Biochemist: The target is a reverse transcriptase from Eumetazoa, possibly a single domain of it, and the binder is a 64-residue minibinder.

Target: MDLMYERRGFIIAAQDQCIKTNYYRNKILKDGTDPMCRICGKNQETIDLVSGCSELSKTEYIHRHNKAAAYLHWAICKHYNIEVKDKYYEHEPSTVEDNEEATIMWDMPIQTDREIKANRPDIVVKNKKEKTCLLIDMSIPTERNTSVKTSEKLSKYKDLEIEIQRMWGMKTTTIPVVIGALGLIKKGMEKYVKKIPGNIRVQEIQKVALLGPAHILRRALSIK

Starting binder: NEILNKTTLAFSIAIKSGSEDLVKYALKKAKKYYKKVDDDDDKEFLQFMIDILEDILELIEKRQ

Computed backbone of the complex, before any changes:
């Protein structure tokens, strides 16, 4: 079957690449020019599908997450006529943006009358005219965990939704934005993204998540 | 879309591995699907992947 052949081809190529990666590493490290290994210092693999630099993986996750969430924030601000740069990748989110139509909160805990553990969604959008509140929370898990993470976010913020309705009188909705680490999306994610103001395209979120890995490889190949 | 997901997977594996064979495979797959897809946003996403894969392949070939 074509799917089984492609999966077997992936497994064989990953094993072969592991051998080639060790060979490239020996040659690259002799000349001392591999910037990817400089970041970690602990792992010896420069290009590896089956094992990665654990320090780079943590840093790369944070970078991908923050870039994708910043794109969302940029698009939302633009929708509400808040001044932003022309290019989303130059955007630096402010903690609070406020005008007569909306308040947009970035990466900050929501102050509540009673203690709520899950009180820090990535982006909070208060629509003053419609009296609605969006709790937008993003993650980039492994592909097999995307459905679990989506359900987790919906469950996780339920108490915060109730408290916001009580405190602010706003109908509050949690919007999970979950893209797999390999850039794959599950059916239904587009429906969640459509609820975010700003004409946000799922494909643009995918691009942002994939640019980091691509740049890492380009730099590694550009050294000798 | 199942074909787009397969293409994106092939892209991601190629980029993580740096393998010339996987880059060529992903590039062929992306170009083939680009000709068939109707959605403009999907075409743009495929073109994004094609541009990166071609750039990477060029760098790989220069090192040989």
């Amino acid at each position: 079957m074509d799917l089984m052949y492609e999966r077997r081809g992936f497994i064989i190529a990953a094993q072969d690449q592991c051998i080639k990666t060790n060979y490239y590493r020996n040659k690259i490290l002799k000349d001392g020019t591999d910037p990817m290994c400089r970041i970690c210092g602990k792992n010896q693999e420069t290009i590896d599908l089956v094992s990665g630099c654990s320090e780079l993986s943590k840093t790369e996750y944070i970078h991908r997450h923050n870039k994708a969430a910043a794109y969302l924030h940029w698009a939302i601000c633009k929708h509400y006529n808040i001044e932003v740069k022309d290019k989303y990748y130059e955007h630096e989110p402010s903690t609070v943006e406020d005008n007569e139509e909306a308040t947009i909160m970035w990466d900050m805990p929501i102050q509540t009358d009673r203690e709520i553990k899950a009180n820090r969604p990535d982006i909070v959008v208060k629509n003053k005219k419609e009296k609605t509140c969006l709790l937008i929370d993003m993650s980039i898990p492994t592909e097999r965990n995307t459905s679990v993470k989506t359900s987790e976010k919906l469950s996780k913020y339920k108490d915060l939704e109730i408290e916001i309705q009580r405190m602010w009188g706003m109908k509050t909705t949690t919007i999970p934005v979950v893209i797999g680490a390999l850039g794959l999306i599950k059916k239904g994610m587009e429906k969640y993204v459509k609820k975010i103001p700003g004409n946000i395209r799922v494909q643009e979120i995918q691009k942002v998540a994939l640019l980091g890995p691509a740049h890492i490889l380009r730099r590694a190949l550009s050294i000798k | 879309n199942e074909i787009l997901n397969k293409t994106t997977l092939a892209f991601s594996i190629a980029i993580k591995s740096g393998s010339e064979d996987l880059v060529k495979y992903a590039l062929k797959k992306a170009k083939k699907y680009y000709k068939k897809v109707d959605d403009d946003d999907d075409k743009e996403f495929l073109q994004f992947m094609i541009d990166i894969l071609e750039d990477i392949l060029e760098l790989i070939e220069k090192r040989q």

Where do they meet?

Structural biologist: Binder helices 1 and 3 lie against a target helix spanning roughly Q203 to S222, and helix 1 also reaches the loop around L182 and L184. The site mixes hydrophobic side chains with the positively charged R201, K207 and R218. All structures and binding effects here are computed predictions, not measurements.

Biochemist: The starting design is our incumbent, the one to beat. What does the binder change K29->E do?

Structural biologist: The modelled interaction gets much weaker. K29, in helix 2, has no steady target contact, yet the candidate cannot be placed reliably. The contacts do not explain this.

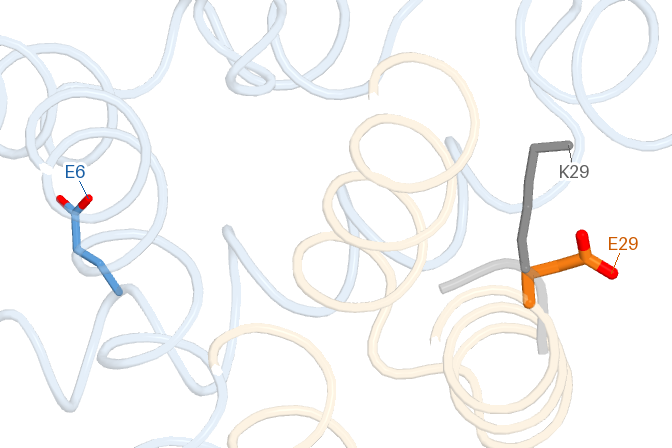
K29->E with target E6; close-ups show the old side chain gray, the new one orange and target residues blue. Here and below, any dashes link polar atoms that lie close in one sampled model; the text follows the consensus of the predictions, so the two can differ.

Biochemist: What about F45->R?

Structural biologist: It is predicted to bind far more weakly. From helix 3, F45 rests against target Q203, Q206, K207 and L210; arginine keeps only Q203. The binder shifts, losing D41's packing against target R201 and D42's hydrogen bond to Q203. A positive charge probably suits this partly hydrophobic, partly basic patch poorly.

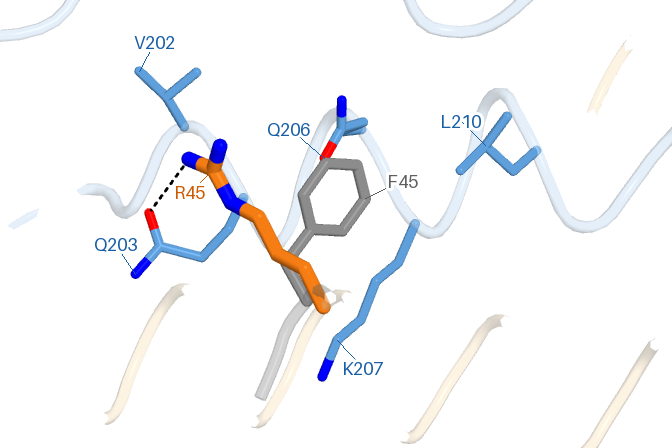
F45->R with target Q203, Q206, K207 and L210.

Biochemist: And L59->Q, further along helix 3?

Structural biologist: That is expected to reduce affinity sharply. Leucine lies against target R218 and L221, whereas glutamine leaves no dependable binding arrangement. Its polar amide presumably matches their hydrocarbon surfaces badly.

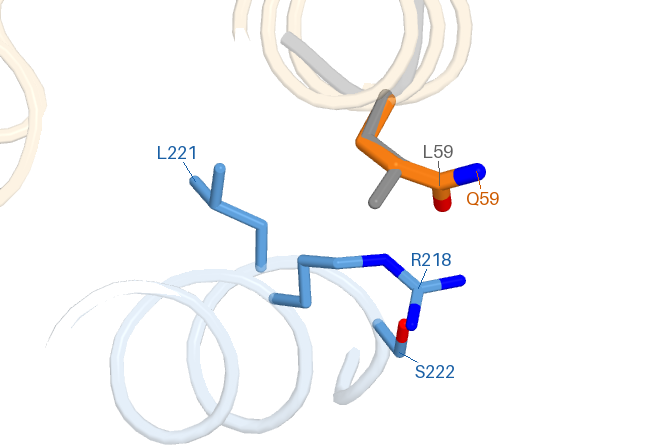
L59->Q with target R218, L221 and S222.

Biochemist: How does F48->W fare?

Structural biologist: The modelled interaction gets stronger, making this the incumbent. In helix 3, phenylalanine touches target K207 and L211; tryptophan touches K207 and L210 as the binder shifts and its I52 leaves target A214. The larger ring may cover this stretch of helix better.

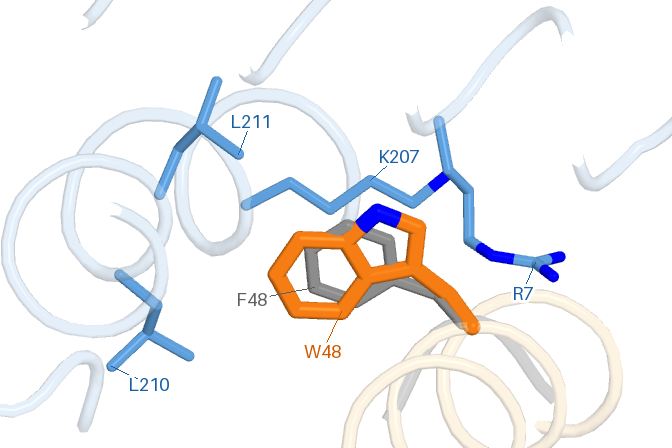
F48->W with target K207, L210 and L211.

Biochemist: What happens with F45->T?

Structural biologist: Predicted binding is much weaker. The ring's contacts with target Q203, Q206, K207 and L210 give way to an uncertain placement. Together with the arginine result, this suggests that the position needs a broad hydrophobic face.

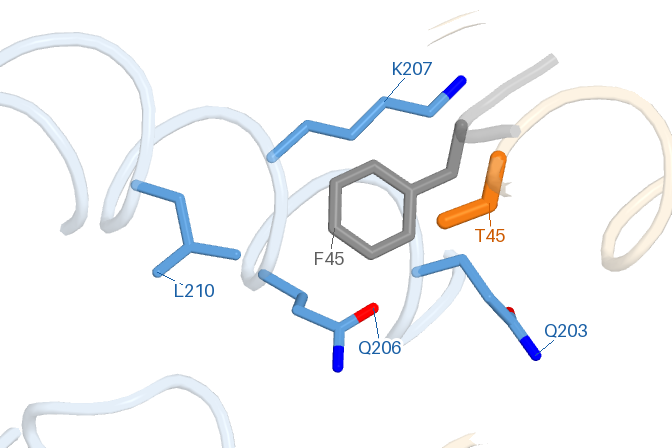
F45->T with target Q203, Q206, K207 and L210.

Biochemist: And I15->V, in helix 1?

Structural biologist: It is expected to reduce affinity greatly. Both side chains touch target P213 and A214, but the binder shifts. One fewer carbon may loosen the fit, though the contacts alone do not explain so large a loss.

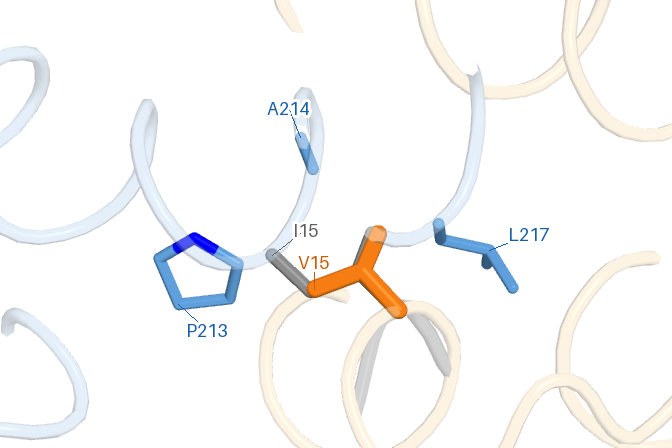
I15->V with target P213, A214 and L217.

Biochemist: What does F11->M do on that helix?

Structural biologist: The modelled interaction gets weaker. Phenylalanine sits against target L210, which methionine only grazes, although a shift brings binder T8 against it. A flexible chain seems an incomplete substitute for the ring.

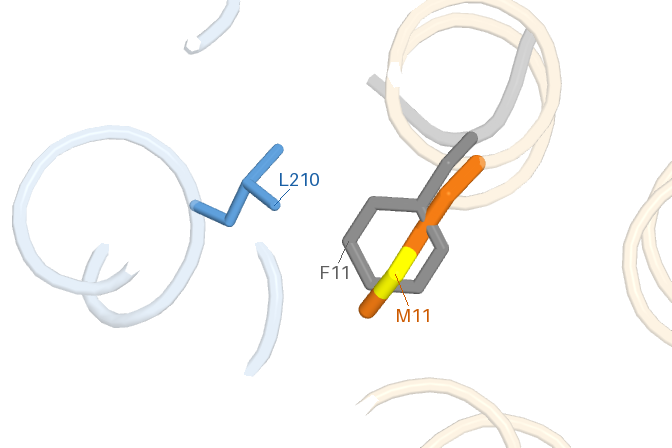
F11->M with target L210.

Biochemist: How about I60->V?

Structural biologist: This candidate is predicted to bind far more weakly. Near the end of helix 3, either residue meets target L221, but the binder repositions. Isoleucine's extra bulk may matter, though the unchanged partner leaves the cause unclear.

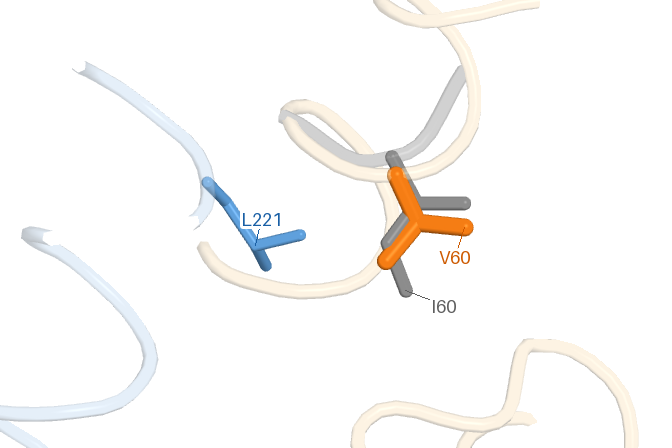
I60->V with target L221.

Biochemist: Suppose F11->A, D42->G and I60->E come together.

Structural biologist: Expected affinity falls steeply. A11 still touches target L210, and E60 target L221, but G42 loses the hydrogen bond to target Q203. The binder moves, its T8 and L9 leaving target L184 while its K16 reaches target V50. The missing ring, the lost bond and a charge beside leucine could each contribute.

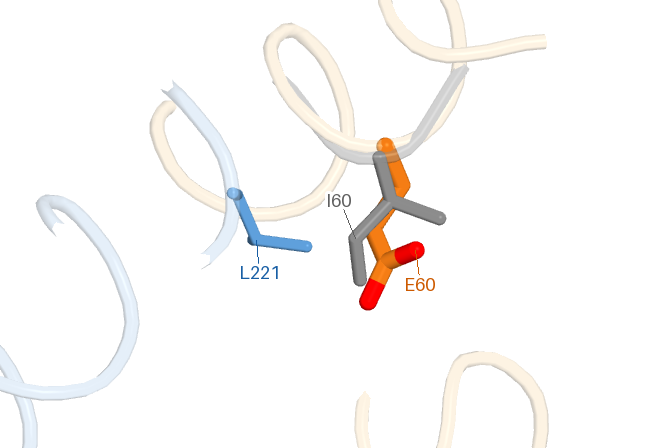
I60->E with target L221.

Biochemist: And F11->R alone?

Structural biologist: The modelled interaction becomes far weaker. Where phenylalanine covers target L210, arginine yields no trustworthy placement. As with methionine, the likely preference is for a hydrophobic ring.

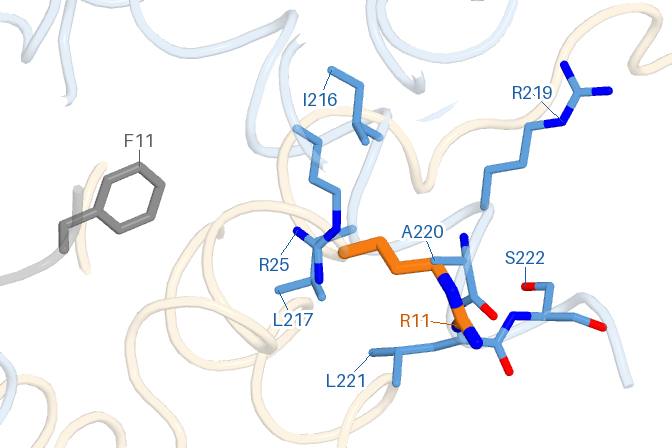
F11->R with target R25, L217, R219 and L221.

Biochemist: What of F11->D, S12->T and D41->K together?

Structural biologist: They are expected to reduce affinity substantially. In the incumbent, F11 meets target L210, S12 hydrogen-bonds to the backbone of target L182, and D41 forms a salt bridge with target R201. The candidate has no reliable placement. Lysine could repel R201, but no single change can be blamed.

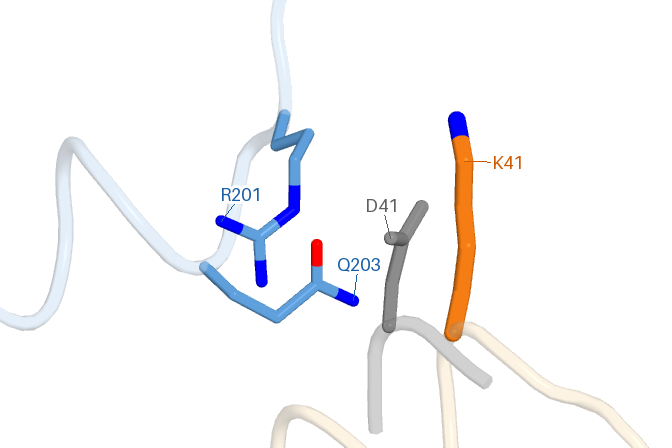
D41->K with target R201 and Q203.

Biochemist: What does L22->D do in helix 2?

Structural biologist: It is predicted to bind more tightly, and D22 joins W48 in the incumbent. The binder shifts, but neither residue at position 22 steadily touches the target, so direct contacts offer no explanation.

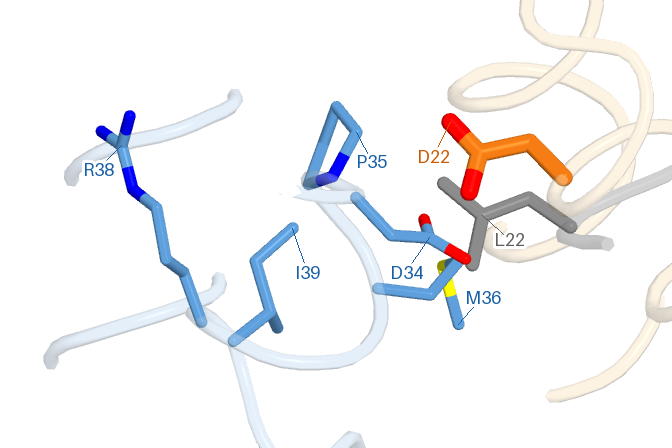
L22->D with target P35, M36 and R38.

Biochemist: How about N5->Q, D22->A and W48->F?

Structural biologist: The modelled interaction gets weaker. In helix 1, Q5 keeps asparagine's contact with target L184 and hydrogen bond to the I185 backbone, and adds packing against I185. F48 keeps target K207 and L211 but loses L210, while binder I52 regains target A214. Removing two earlier gains plausibly accounts for the loss, but the effects cannot be separated.

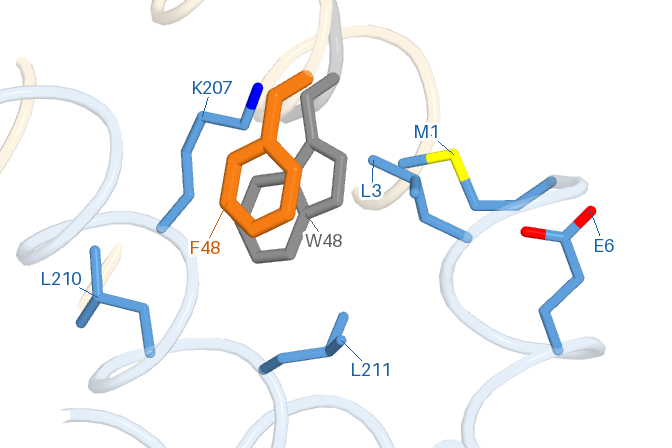
W48->F with target K207, L210 and L211.

Biochemist: And S17->T?

Structural biologist: Predicted binding is essentially unchanged, so the incumbent stays. Neither small polar side chain makes a lasting target contact from this spot in helix 1.

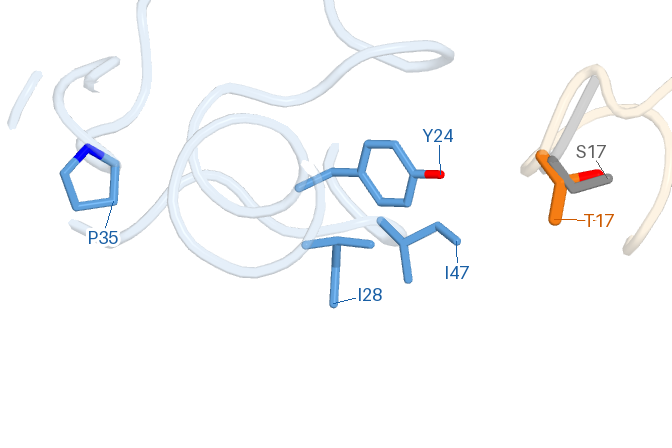
S17->T with target Y24, I28, P35 and I47.

Biochemist: What comes of I3->R, K16->F and E44->D?

Structural biologist: The combination is expected to enhance affinity and becomes the incumbent. In helix 1, position 3 has no steady target contact either way, while F16 keeps lysine's contact with target L182 and adds P213. In helix 3, D44 retains the salt bridge to target K207, loses the one to R201 and stays near the like-charged E204. The binder shifts, taking its N5 off target L184 and its F45 off target L210. A ring bridging loop and helix may help, but its contribution is not isolated.

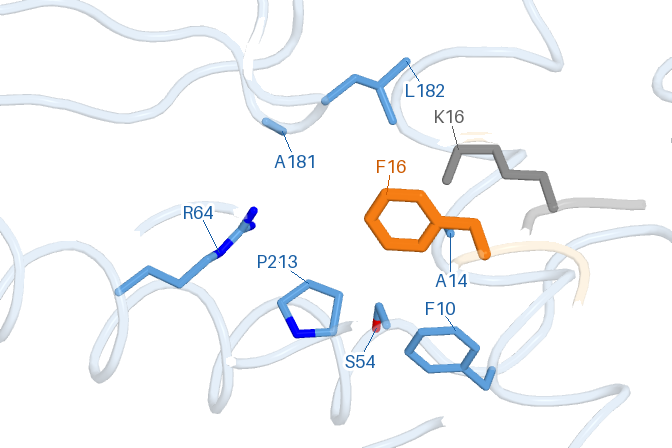
K16->F with target A181, L182 and P213.

Biochemist: What about K29->L?

Structural biologist: The modelled interaction holds about level, and the incumbent stands. The binder shifts, with neither residue steadily contacting the target. Lysine thus seems dispensable, and the earlier loss may reflect something about glutamate, perhaps its charge.

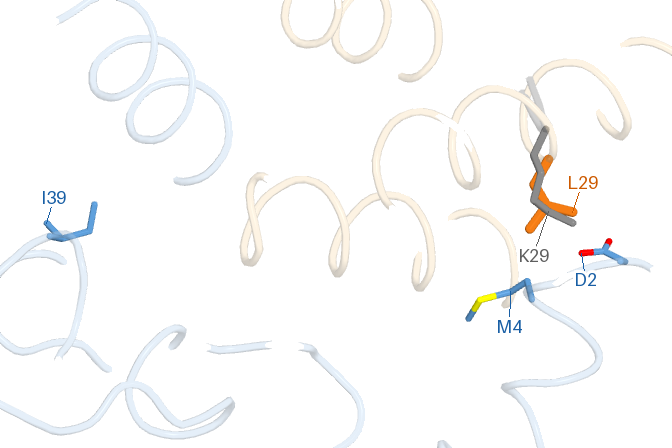
K29->L with target D2, M4 and I39.

Biochemist: Which design comes out best overall?

Structural biologist: The one carrying I3->R, K16->F, L22->D, E44->D and F48->W. It is predicted to bind far more tightly than the start, with a confidently modelled interface.

Its sequence: NERLNKTTLAFSIAIFSGSEDDVKYALKKAKKYYKKVDDDDDKDFLQWMIDILEDILELIEKRQ

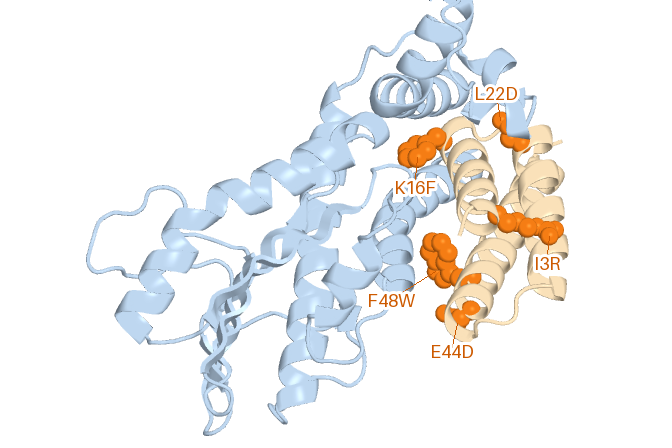
The whole final complex, with the target pale blue, the binder pale orange and side chains that differ from the start as orange spheres.

Biochemist: So what does this target want from a binder?

Structural biologist: The predictions favor bulky hydrophobic side chains along the target helix. That means aromatic rings at binder F11, against target L210; at F45, against target Q203, Q206 and K207; and at W48, against target K207, L210 and L211. Binder F16 may add to these. They also favor full-sized aliphatic residues: binder I15 against target P213 and A214, and L59 and I60 against target L221.

Around this core, the favored design pairs its acidic D41, D44 and D55 with target R201, K207 and R218, and keeps hydrogen bonds from its S12, D42 and R63, though none of these is tested alone. Away from the contacts, aspartate is favored over leucine at binder position 22.

The changes to avoid, by these predictions, are polar or charged replacements in the hydrophobic contact face, trimming I15 or I60 to valine, and glutamate at binder position 29.